Minibinder design against a helical site on a gammaproteobacterial ATPase

The site on this ATPase from Gammaproteobacteria posed a problem of mixed chemistry. Its helices presented methionine, alanine and valine side chains among arginines, a lysine and an aspartate, and the chain ended nearby in an exposed isoleucine. A binder had to cover greasy surface while leaving the neighbouring charges paired or in contact with water.

Target sequence: MEEKLRKFEQVKDVLEYSKDLHKALKELAEKMESQEQKAHVQLLLDYLKRHEDELADSLEKFEQGTQQHILDIWLPYPPDPKIEKKLQSLTVHSNMSMDEIVKIVMDFEDALIELYKESLNEIDDPHVQEVLQNLVQLEDMEKRRFAMNVARLQGI

Starting binder sequence: SSSRRRRALERVLRAFLPEEEVERFMRAVKNGDVEELVRILKKMKQAFELDPDELEILVKLAAAVAEEDGDPDASLDADEFFARVMQ

Predicted structure:
Amino acid sequence: MEEKLRKFEQVKDVLEYSKDLHKALKELAEKMESQEQKAHVQLLLDYLKRHEDELADSLEKFEQGTQQHILDIWLPYPPDPKIEKKLQSLTVHSNMSMDEIVKIVMDFEDALIELYKESLNEIDDPHVQEVLQNLVQLEDMEKRRFAMNVARLQGI
Amino acid sequence: SSSRRRRALERVLRAFLPEEEVERFMRAVKNGDVEELVRILKKMKQAFELDPDELEILVKLAAAVAEEDGDPDASLDADEFFARVMQ
Repeated sequence: MEEKLRKFEQVKDVLEYSKDLHKALKELAEKMESQEQKAHVQLLLDYLKRHEDELADSLEKFEQGTQQHILDIWLPYPPDPKIEKKLQSLTVHSNMSMDEIVKIVMDFEDALIELYKESLNEIDDPHVQEVLQNLVQLEDMEKRRFAMNVARLQGI
Repeated sequence: SSSRRRRALERVLRAFLPEEEVERFMRAVKNGDVEELVRILKKMKQAFELDPDELEILVKLAAAVAEEDGDPDASLDADEFFARVMQ
């Protein structure tokens, strides 16, 4: 049951939620690997695990580079928990196609980016806005990298 | 399948471009409109600092989709297309 997870009480909680999502996507890839999958899908899953690790590390470094007093700022409204609903509805099965897996990952990335953008609309503090804008840029850049690398795997 | 490359191309384009520009690109692929394709890829190259390898992937995908789904009378020479994007 995920419905009691994080309320975005402070800026640092947004970063923790983002890191936790990328760790969950890595765990999802591991769960998909536990099912019988074709070789080209296994290559995608290997890449996906590295990609999500790199993202979680990038978010950690971003947090370490952010001033503590900004991380401690309180957020006025928690965002919509769309991501938890998506996680609860997922099924993992054998012989998944690359398209199925890529769609799942891209949908989660898009939901996270939208969560940051919705939070931007709720907040007047320019330092918090800058953090959220940088998070949007970080996730957009990684989404682009993911899409390009998937294209390489799918036959170029 | 024949639609796999089209889906891959659209996925990459949607990561970089708003939907209106994705639609323009896909129409240009279907019609063999090299000028429009070059225009959009040059904008992507500058806006996102795409390297030659990344641009070559997009060029090859677009050419492959044009061959699979495009107007039989229109064709995209991938090498010429890439050269024009890199100008």

All structures were computed, as was every judgement that a mutation strengthened, weakened or preserved binding; nothing was measured. The binder had 87 residues, so all residues below numbered 99 or higher belong to the target. Each round mutated the best binder so far, called the parent.

The starting binder used mainly helices 1 and 4. On helix 1, Arg7 and Arg11 formed salt bridges with target Asp99, while Val12, Ala15 and Phe16 lay along the stretch from Arg144 to Met148. On helix 4, Glu54, Ile57 and Leu58 gathered around Met148, and Leu61 met the terminal Ile156. Phe48, from helix 3, rested against Arg144.

Round 1. The binder bearing Phe16→Glu was predicted to stick to the target far worse than the parent. The phenylalanine on helix 1 had covered target Arg144 and Met148, and with glutamate there the complex could not be modelled reliably. A carboxylate might in principle pair with the arginine, but it probably made a poor substitute for a broad nonpolar ring beside a methionine. The parent was kept.

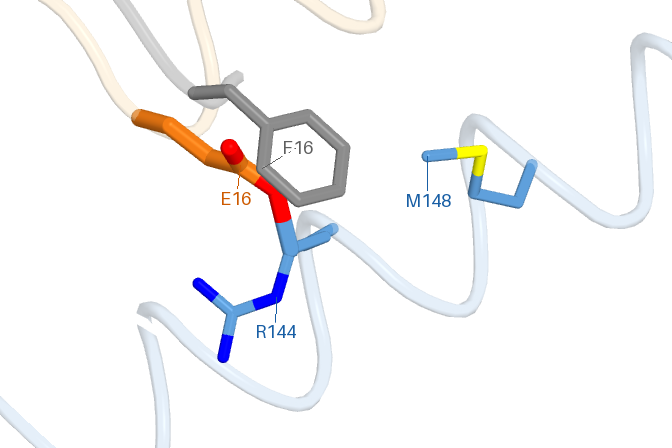
Phe16→Glu beside target Arg144 and Met148, with the old side chain in gray, the new one in orange and target residues in blue. In every panel, a dashed line is a polar contact in that particular model; the discussion ignores those that don't recur across predictions.

Round 2. Computationally, the binder carrying Ala8→Ile + Glu54→Asp bound more favorably than the parent. On helix 1, Ala8 had only grazed target Gln154, whereas isoleucine settled against both Gln154 and Ala151. On helix 4, the shorter aspartate kept the Met148 contact and added a salt bridge to Arg152. Binder Arg4 stopped leaning on Gln154. Either the added nonpolar cover or the new charge pair could have accounted for the gain, and both mutations were carried forward.

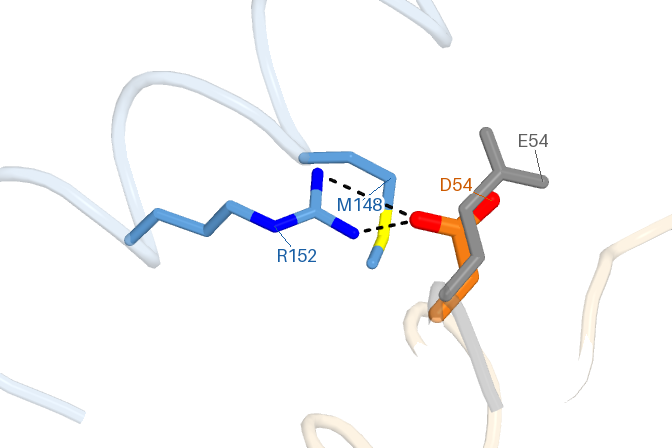
Glu54→Asp with target Met148 and Arg152.

Round 3. For this binder, Arg7→Lys + Ile57→Val was predicted to be roughly binding-neutral. Lysine on helix 1 kept the positive charge but not the salt bridge to target Asp99. Valine, one carbon smaller than the isoleucine on helix 4, still met Met148 and Arg152 but no longer reached Ile156. Neither lost contact seemed essential, perhaps because Arg11 could also pair with Asp99 and Leu61 could cover Ile156. The parent was unchanged.

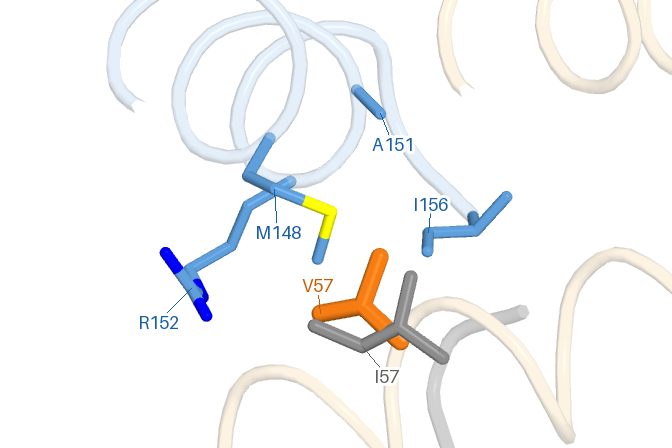
Ile57→Val among target Met148, Ala151, Arg152 and Ile156.

Round 4. The binder bearing Asp53→Glu + Ile57→Val was expected to stick about as well as the parent. Position 53 on helix 4 only brushed target Arg152 with either acid, so the extra methylene produced no salt bridge. Val57 again gave up Ile156 while holding Met148 and Arg152. Together with round 3, this suggested that a slightly smaller branched residue was tolerated at 57. Neither mutation was retained.

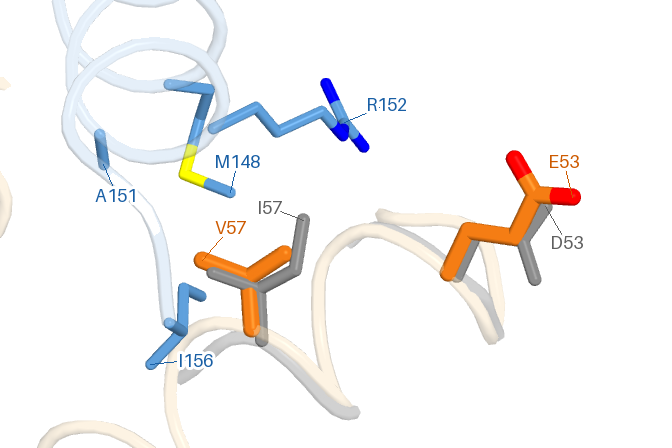
Asp53→Glu + Ile57→Val near target Met148, Ala151, Arg152 and Ile156.

Round 5. Computationally, the binder carrying Phe16→Ile + Asp54→Asn compared very unfavorably with the parent. Isoleucine at 16 still touched target Arg144 but lost Met148. Asparagine at 54 stayed against Met148, but its neutral amide offered Arg152 a hydrogen bond in place of the salt bridge. Exchanging a flat ring for a branched side chain and removing a charge pair were both plausible costs, and their shares could not be separated. The parent stood.

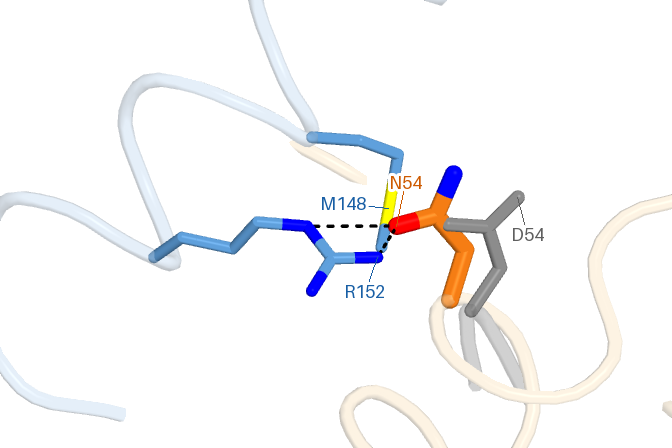
Asp54→Asn with target Met148 and Arg152.

Round 6. For this binder, Ile8→Met + Ala15→Gly was predicted to hinder binding severely. Methionine extended the contacts of position 8 from target Ala151 and Gln154 to Ala147 and Val150. Glycine kept the backbone hydrogen bond from position 15 to Arg144 but had no methyl group to rest against it. Elsewhere, binder Lys60 gained contact with Ile156, and Arg4 lost a hydrogen bond to the Gln154 backbone. The wider reach did not translate into a better design, possibly because glycine loosens a helix and a flexible methionine costs more to hold in place. Both mutations were dropped.

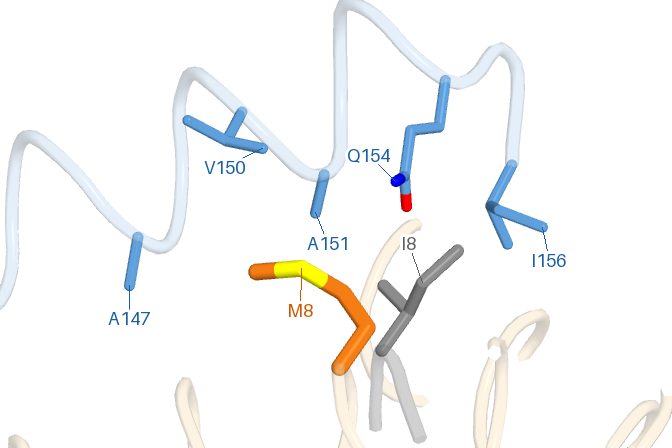
Ile8→Met with target Ala147, Val150, Ala151, Gln154 and Ile156.

Round 7. The binder bearing Arg5→Glu was predicted to stick about as well as the parent. This arginine, near the start of helix 1, had made only glancing contact with target Ile156, and glutamate made no lasting contact at all. That a full charge reversal mattered so little suggested a mostly solvent-exposed position at the rim. Arg5 was kept.

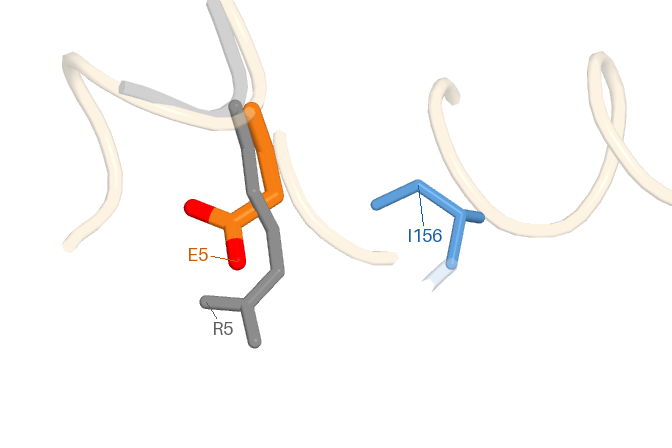
Arg5→Glu near target Ile156.

Round 8. Computationally, the binder carrying Phe16→Glu, now on the parent containing Ile8 and Asp54, bound much less favorably than that parent. As in round 1, the ring covering target Arg144 and Met148 was removed and no dependable binding arrangement emerged. The contacts added in round 2 evidently could not make up for an acid in this position. Phe16 remained.

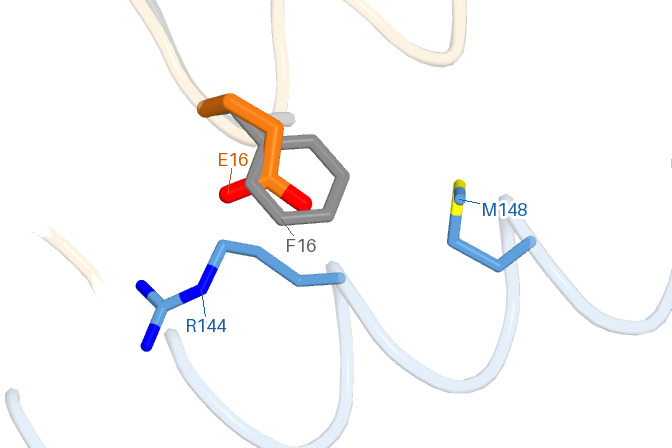
Phe16→Glu with target Arg144 and Met148.

Round 9. For this binder, Ile57→Leu was predicted to help binding. Both isomers touched target Met148, Arg152 and Ile156, so the contacts alone did not explain the gain. Leucine branches farther from the backbone than isoleucine or valine and generally suits a helix better, which may have steadied helix 4 or given a closer fit. As the only mutation in the round, Leu57 could be credited with the improvement, and it entered the parent.

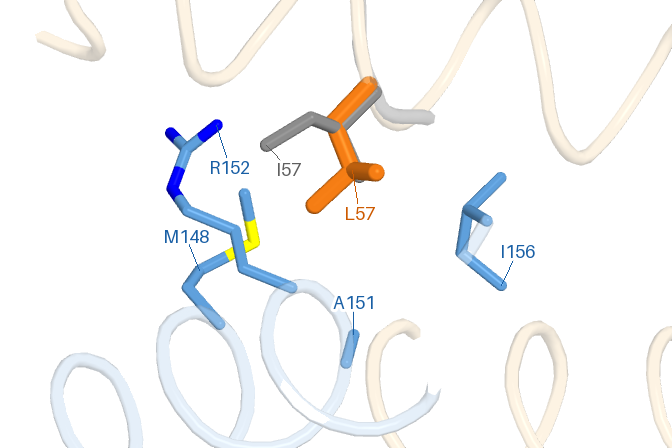
Ile57→Leu among target Met148, Ala151, Arg152 and Ile156.

Round 10. The binder bearing Val12→Met was expected to stick worse than the parent. Valine on helix 1 sat against target Ala147 and Met148, and methionine kept both while also reaching Ala151. However, binder Arg11, next along the chain, lost a hydrogen bond to Gln154. The longer side chain may have crowded a space that valine already filled and disturbed its neighbour. Val12 was retained.

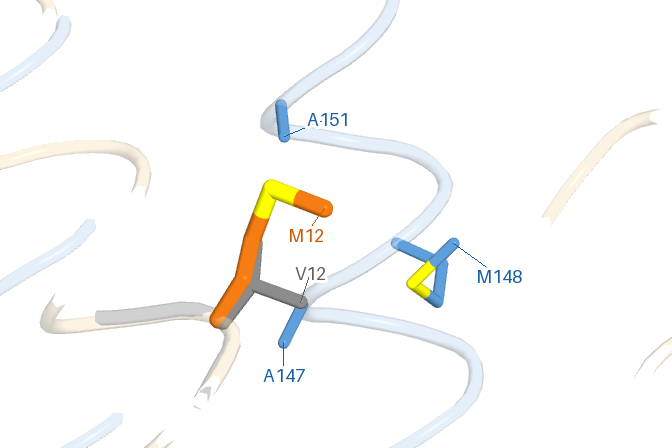
Val12→Met against target Ala147, Met148 and Ala151.

Round 11. Computationally, the binder carrying Phe16→His + Leu61→Ile bound comparably to the parent. Histidine stayed against target Arg144 but lost Met148, and isoleucine at 61 on helix 4 met Ile156 as leucine had. Binder Leu57 shifted from Met148 and Ile156 to Ala151. Since His16 lost the same contact as Ile16 in round 5, contact between position 16 and Met148 appeared dispensable. A flat ring against Arg144 may have mattered more, although the accompanying mutations clouded the comparison. The parent was not replaced.

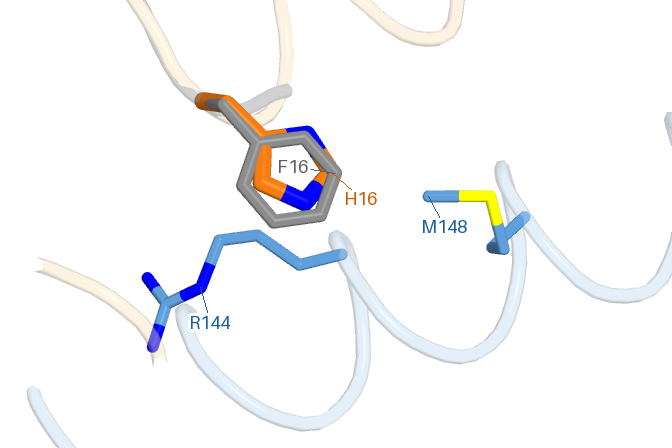
Phe16→His with target Arg144 and Met148.

Round 12. For this binder, Arg11→Lys + Ala15→Ser was predicted to hinder binding greatly. Arg11 had paired with target Asp99, lain across Val102 and Met106, and hydrogen-bonded to Gln154. Lysine preserved only the salt bridge. Serine at 15 kept both the backbone hydrogen bond and the close contact with Arg144. The visible losses thus pointed to position 11, where arginine's longer, flat-ended side chain could serve several partners, though a cost from the more polar serine was not excluded. Neither mutation was kept.

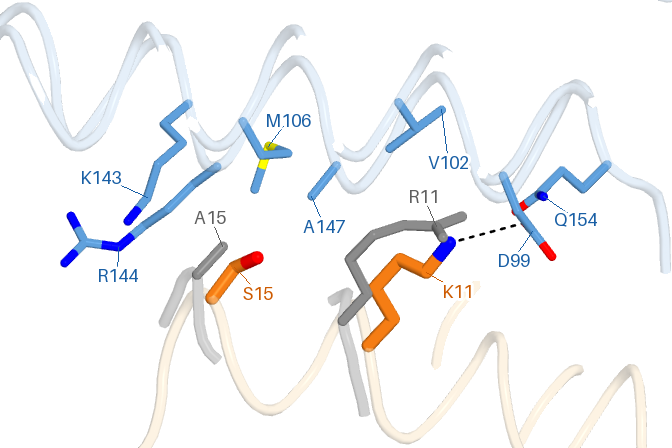
Arg11→Lys + Ala15→Ser with target Asp99, Val102, Met106, Lys143, Arg144, Ala147 and Gln154.

Round 13. The binder bearing Val12→Ile + Ala15→Phe was predicted to stick far worse than the parent. Val12 had rested on target Ala147 and Met148, and Ala15 had sat close enough to Arg144 for a backbone hydrogen bond. With both enlarged on the same face of helix 1, no credible complex was obtained. Overcrowding was a reasonable guess, particularly from the phenyl ring, but there were no new contacts to confirm it. The parent was kept.

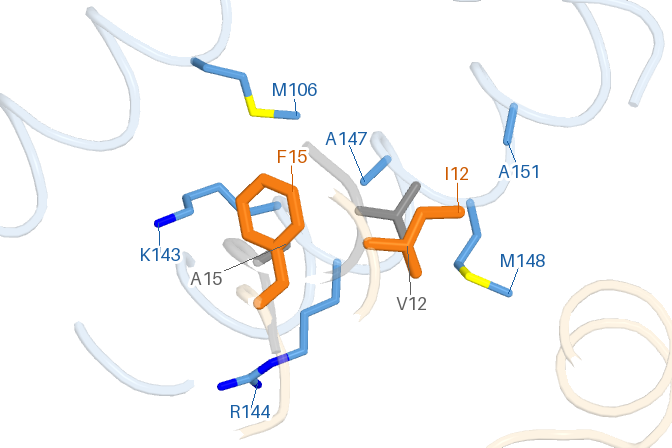
Val12→Ile + Ala15→Phe with target Met106, Lys143, Arg144, Ala147, Met148 and Ala151.

Round 14. Computationally, the binder carrying Phe48→Met + Asp54→Pro compared very poorly with the parent. Methionine on helix 3 only skimmed target Arg144, which the ring had covered. Proline at 54 still touched Met148 but could not form the Arg152 salt bridge, and binder Val12 lost its Met148 contact. Both target arginines were therefore less well engaged, and proline may also have distorted helix 4. The blame could not be divided, and both mutations were discarded.

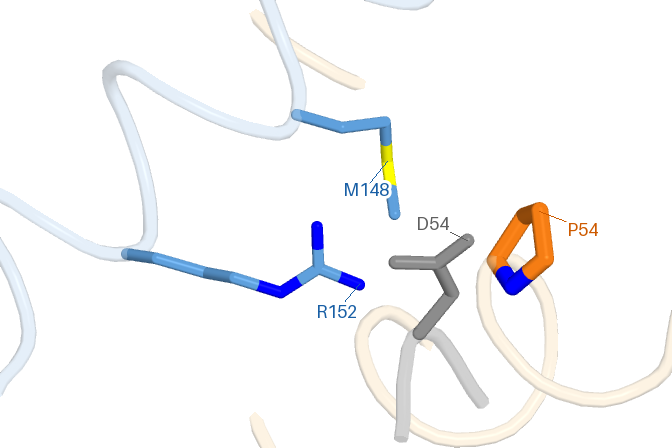
Asp54→Pro with target Met148 and Arg152.

Round 15. For this binder, Phe16→Met + Leu58→Ala was predicted to hinder binding sharply. Methionine at 16 retained both target Arg144 and Met148, whereas alanine at 58 on helix 4 fell short of Met148. Truncating the leucine probably left a gap beside that methionine. A flexible chain at 16 may also have been a weaker partner than a ring, even with the same neighbours. The parent stayed in place.

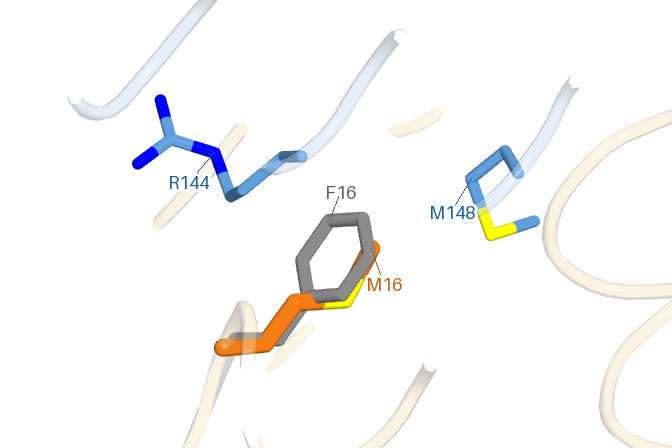
Phe16→Met with target Arg144 and Met148.

Round 16. The binder bearing Arg7→Glu + Ala15→Arg was expected to stick worse than the parent. Glutamate at 7 replaced the salt bridge to target Asp99 with a like charge close by. Arginine at 15 kept the Arg144 contacts, reached Lys143 and Ala147, and formed a salt bridge with Asp110, but it also brought its positive charge near Lys143. Binder Leu57 gained Ala151. Simply losing the bridge at 7 had been tolerated in round 3, so repulsion at one or both positions was the likelier cost. Neither mutation was adopted.

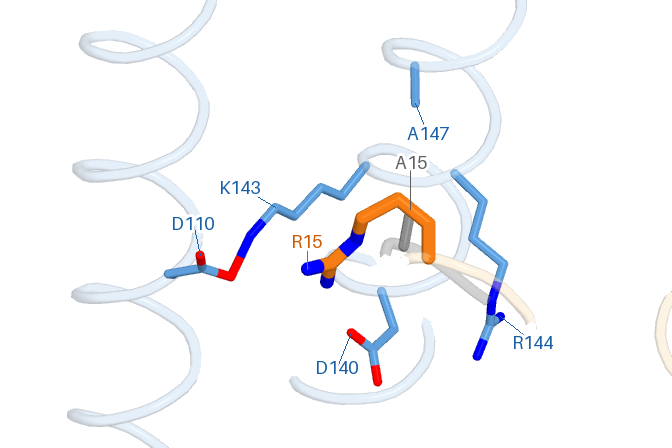
Ala15→Arg with target Asp110, Asp140, Lys143, Arg144 and Ala147.

Round 17. Computationally, the binder carrying Ala47→Lys + Leu61→Phe bound more favorably than the parent. Position 47 on helix 3 had no persistent target contact with either residue. Phenylalanine at 61 kept target Ile156 and extended to Ala151. Binder Leu57 moved from Met148 to Ala151, and Arg4 gained a hydrogen bond to the Gly155 backbone. Fuller cover of the nonpolar patch at the target's C-terminus was the likeliest explanation, though an indirect effect of Lys47 remained possible. Both mutations were carried forward.

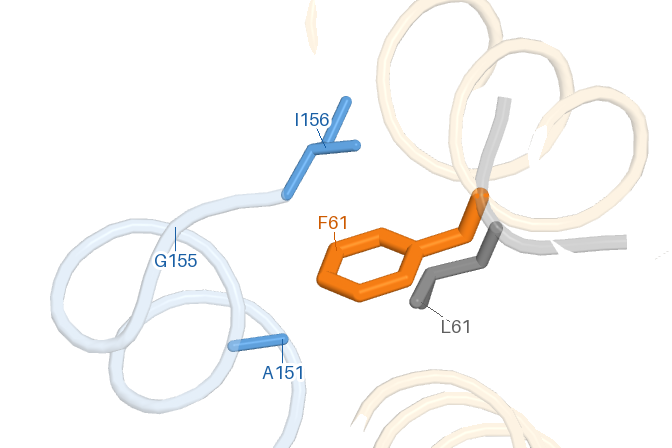
Leu61→Phe with target Ala151, Gly155 and Ile156.

The round 17 binder was the best overall and carried Ala8→Ile + Ala47→Lys + Glu54→Asp + Ile57→Leu + Leu61→Phe. It was predicted to bind far better than the starting design, with a confidently modelled interface.

Final binder sequence: SSSRRRRILERVLRAFLPEEEVERFMRAVKNGDVEELVRILKKMKQKFELDPDDLELLVKFAAAVAEEDGDPDASLDADEFFARVMQ

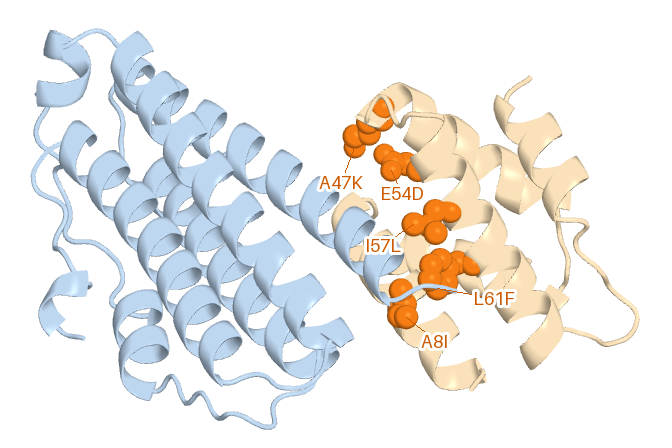
The final complex, with the target in pale blue, the binder in pale orange and side chains that differ from the start as orange spheres.

The predictions favored a binder that surrounded target Met148 with well-fitted nonpolar side chains, namely a compact Val12, a full-length Leu58 and Phe16. They also favored covering Ala151 and Ile156, with Leu57 and Phe61 from helix 4 and with Ile8 meeting Ala151 from helix 1. Of the retained mutations, only Leu57 was tested alone. Target Arg144 appeared best served by rings at 16 and 48 and by alanine at 15, where every replacement, always paired with another mutation, fared worse.

Among polar groups, the predictions favored Asp54 opposite target Arg152, and Arg11 pairing with Asp99 while covering Val102 and Met106. Positions 5 and 53 were permissive in the changes tried, and position 7 tolerated lysine. The clearest things to avoid were an acid at 16 and a longer side chain at 12. Evidence from paired mutations also argued against shortening Leu58, neutralizing Asp54 and placing like charges beside target Asp99 or Lys143.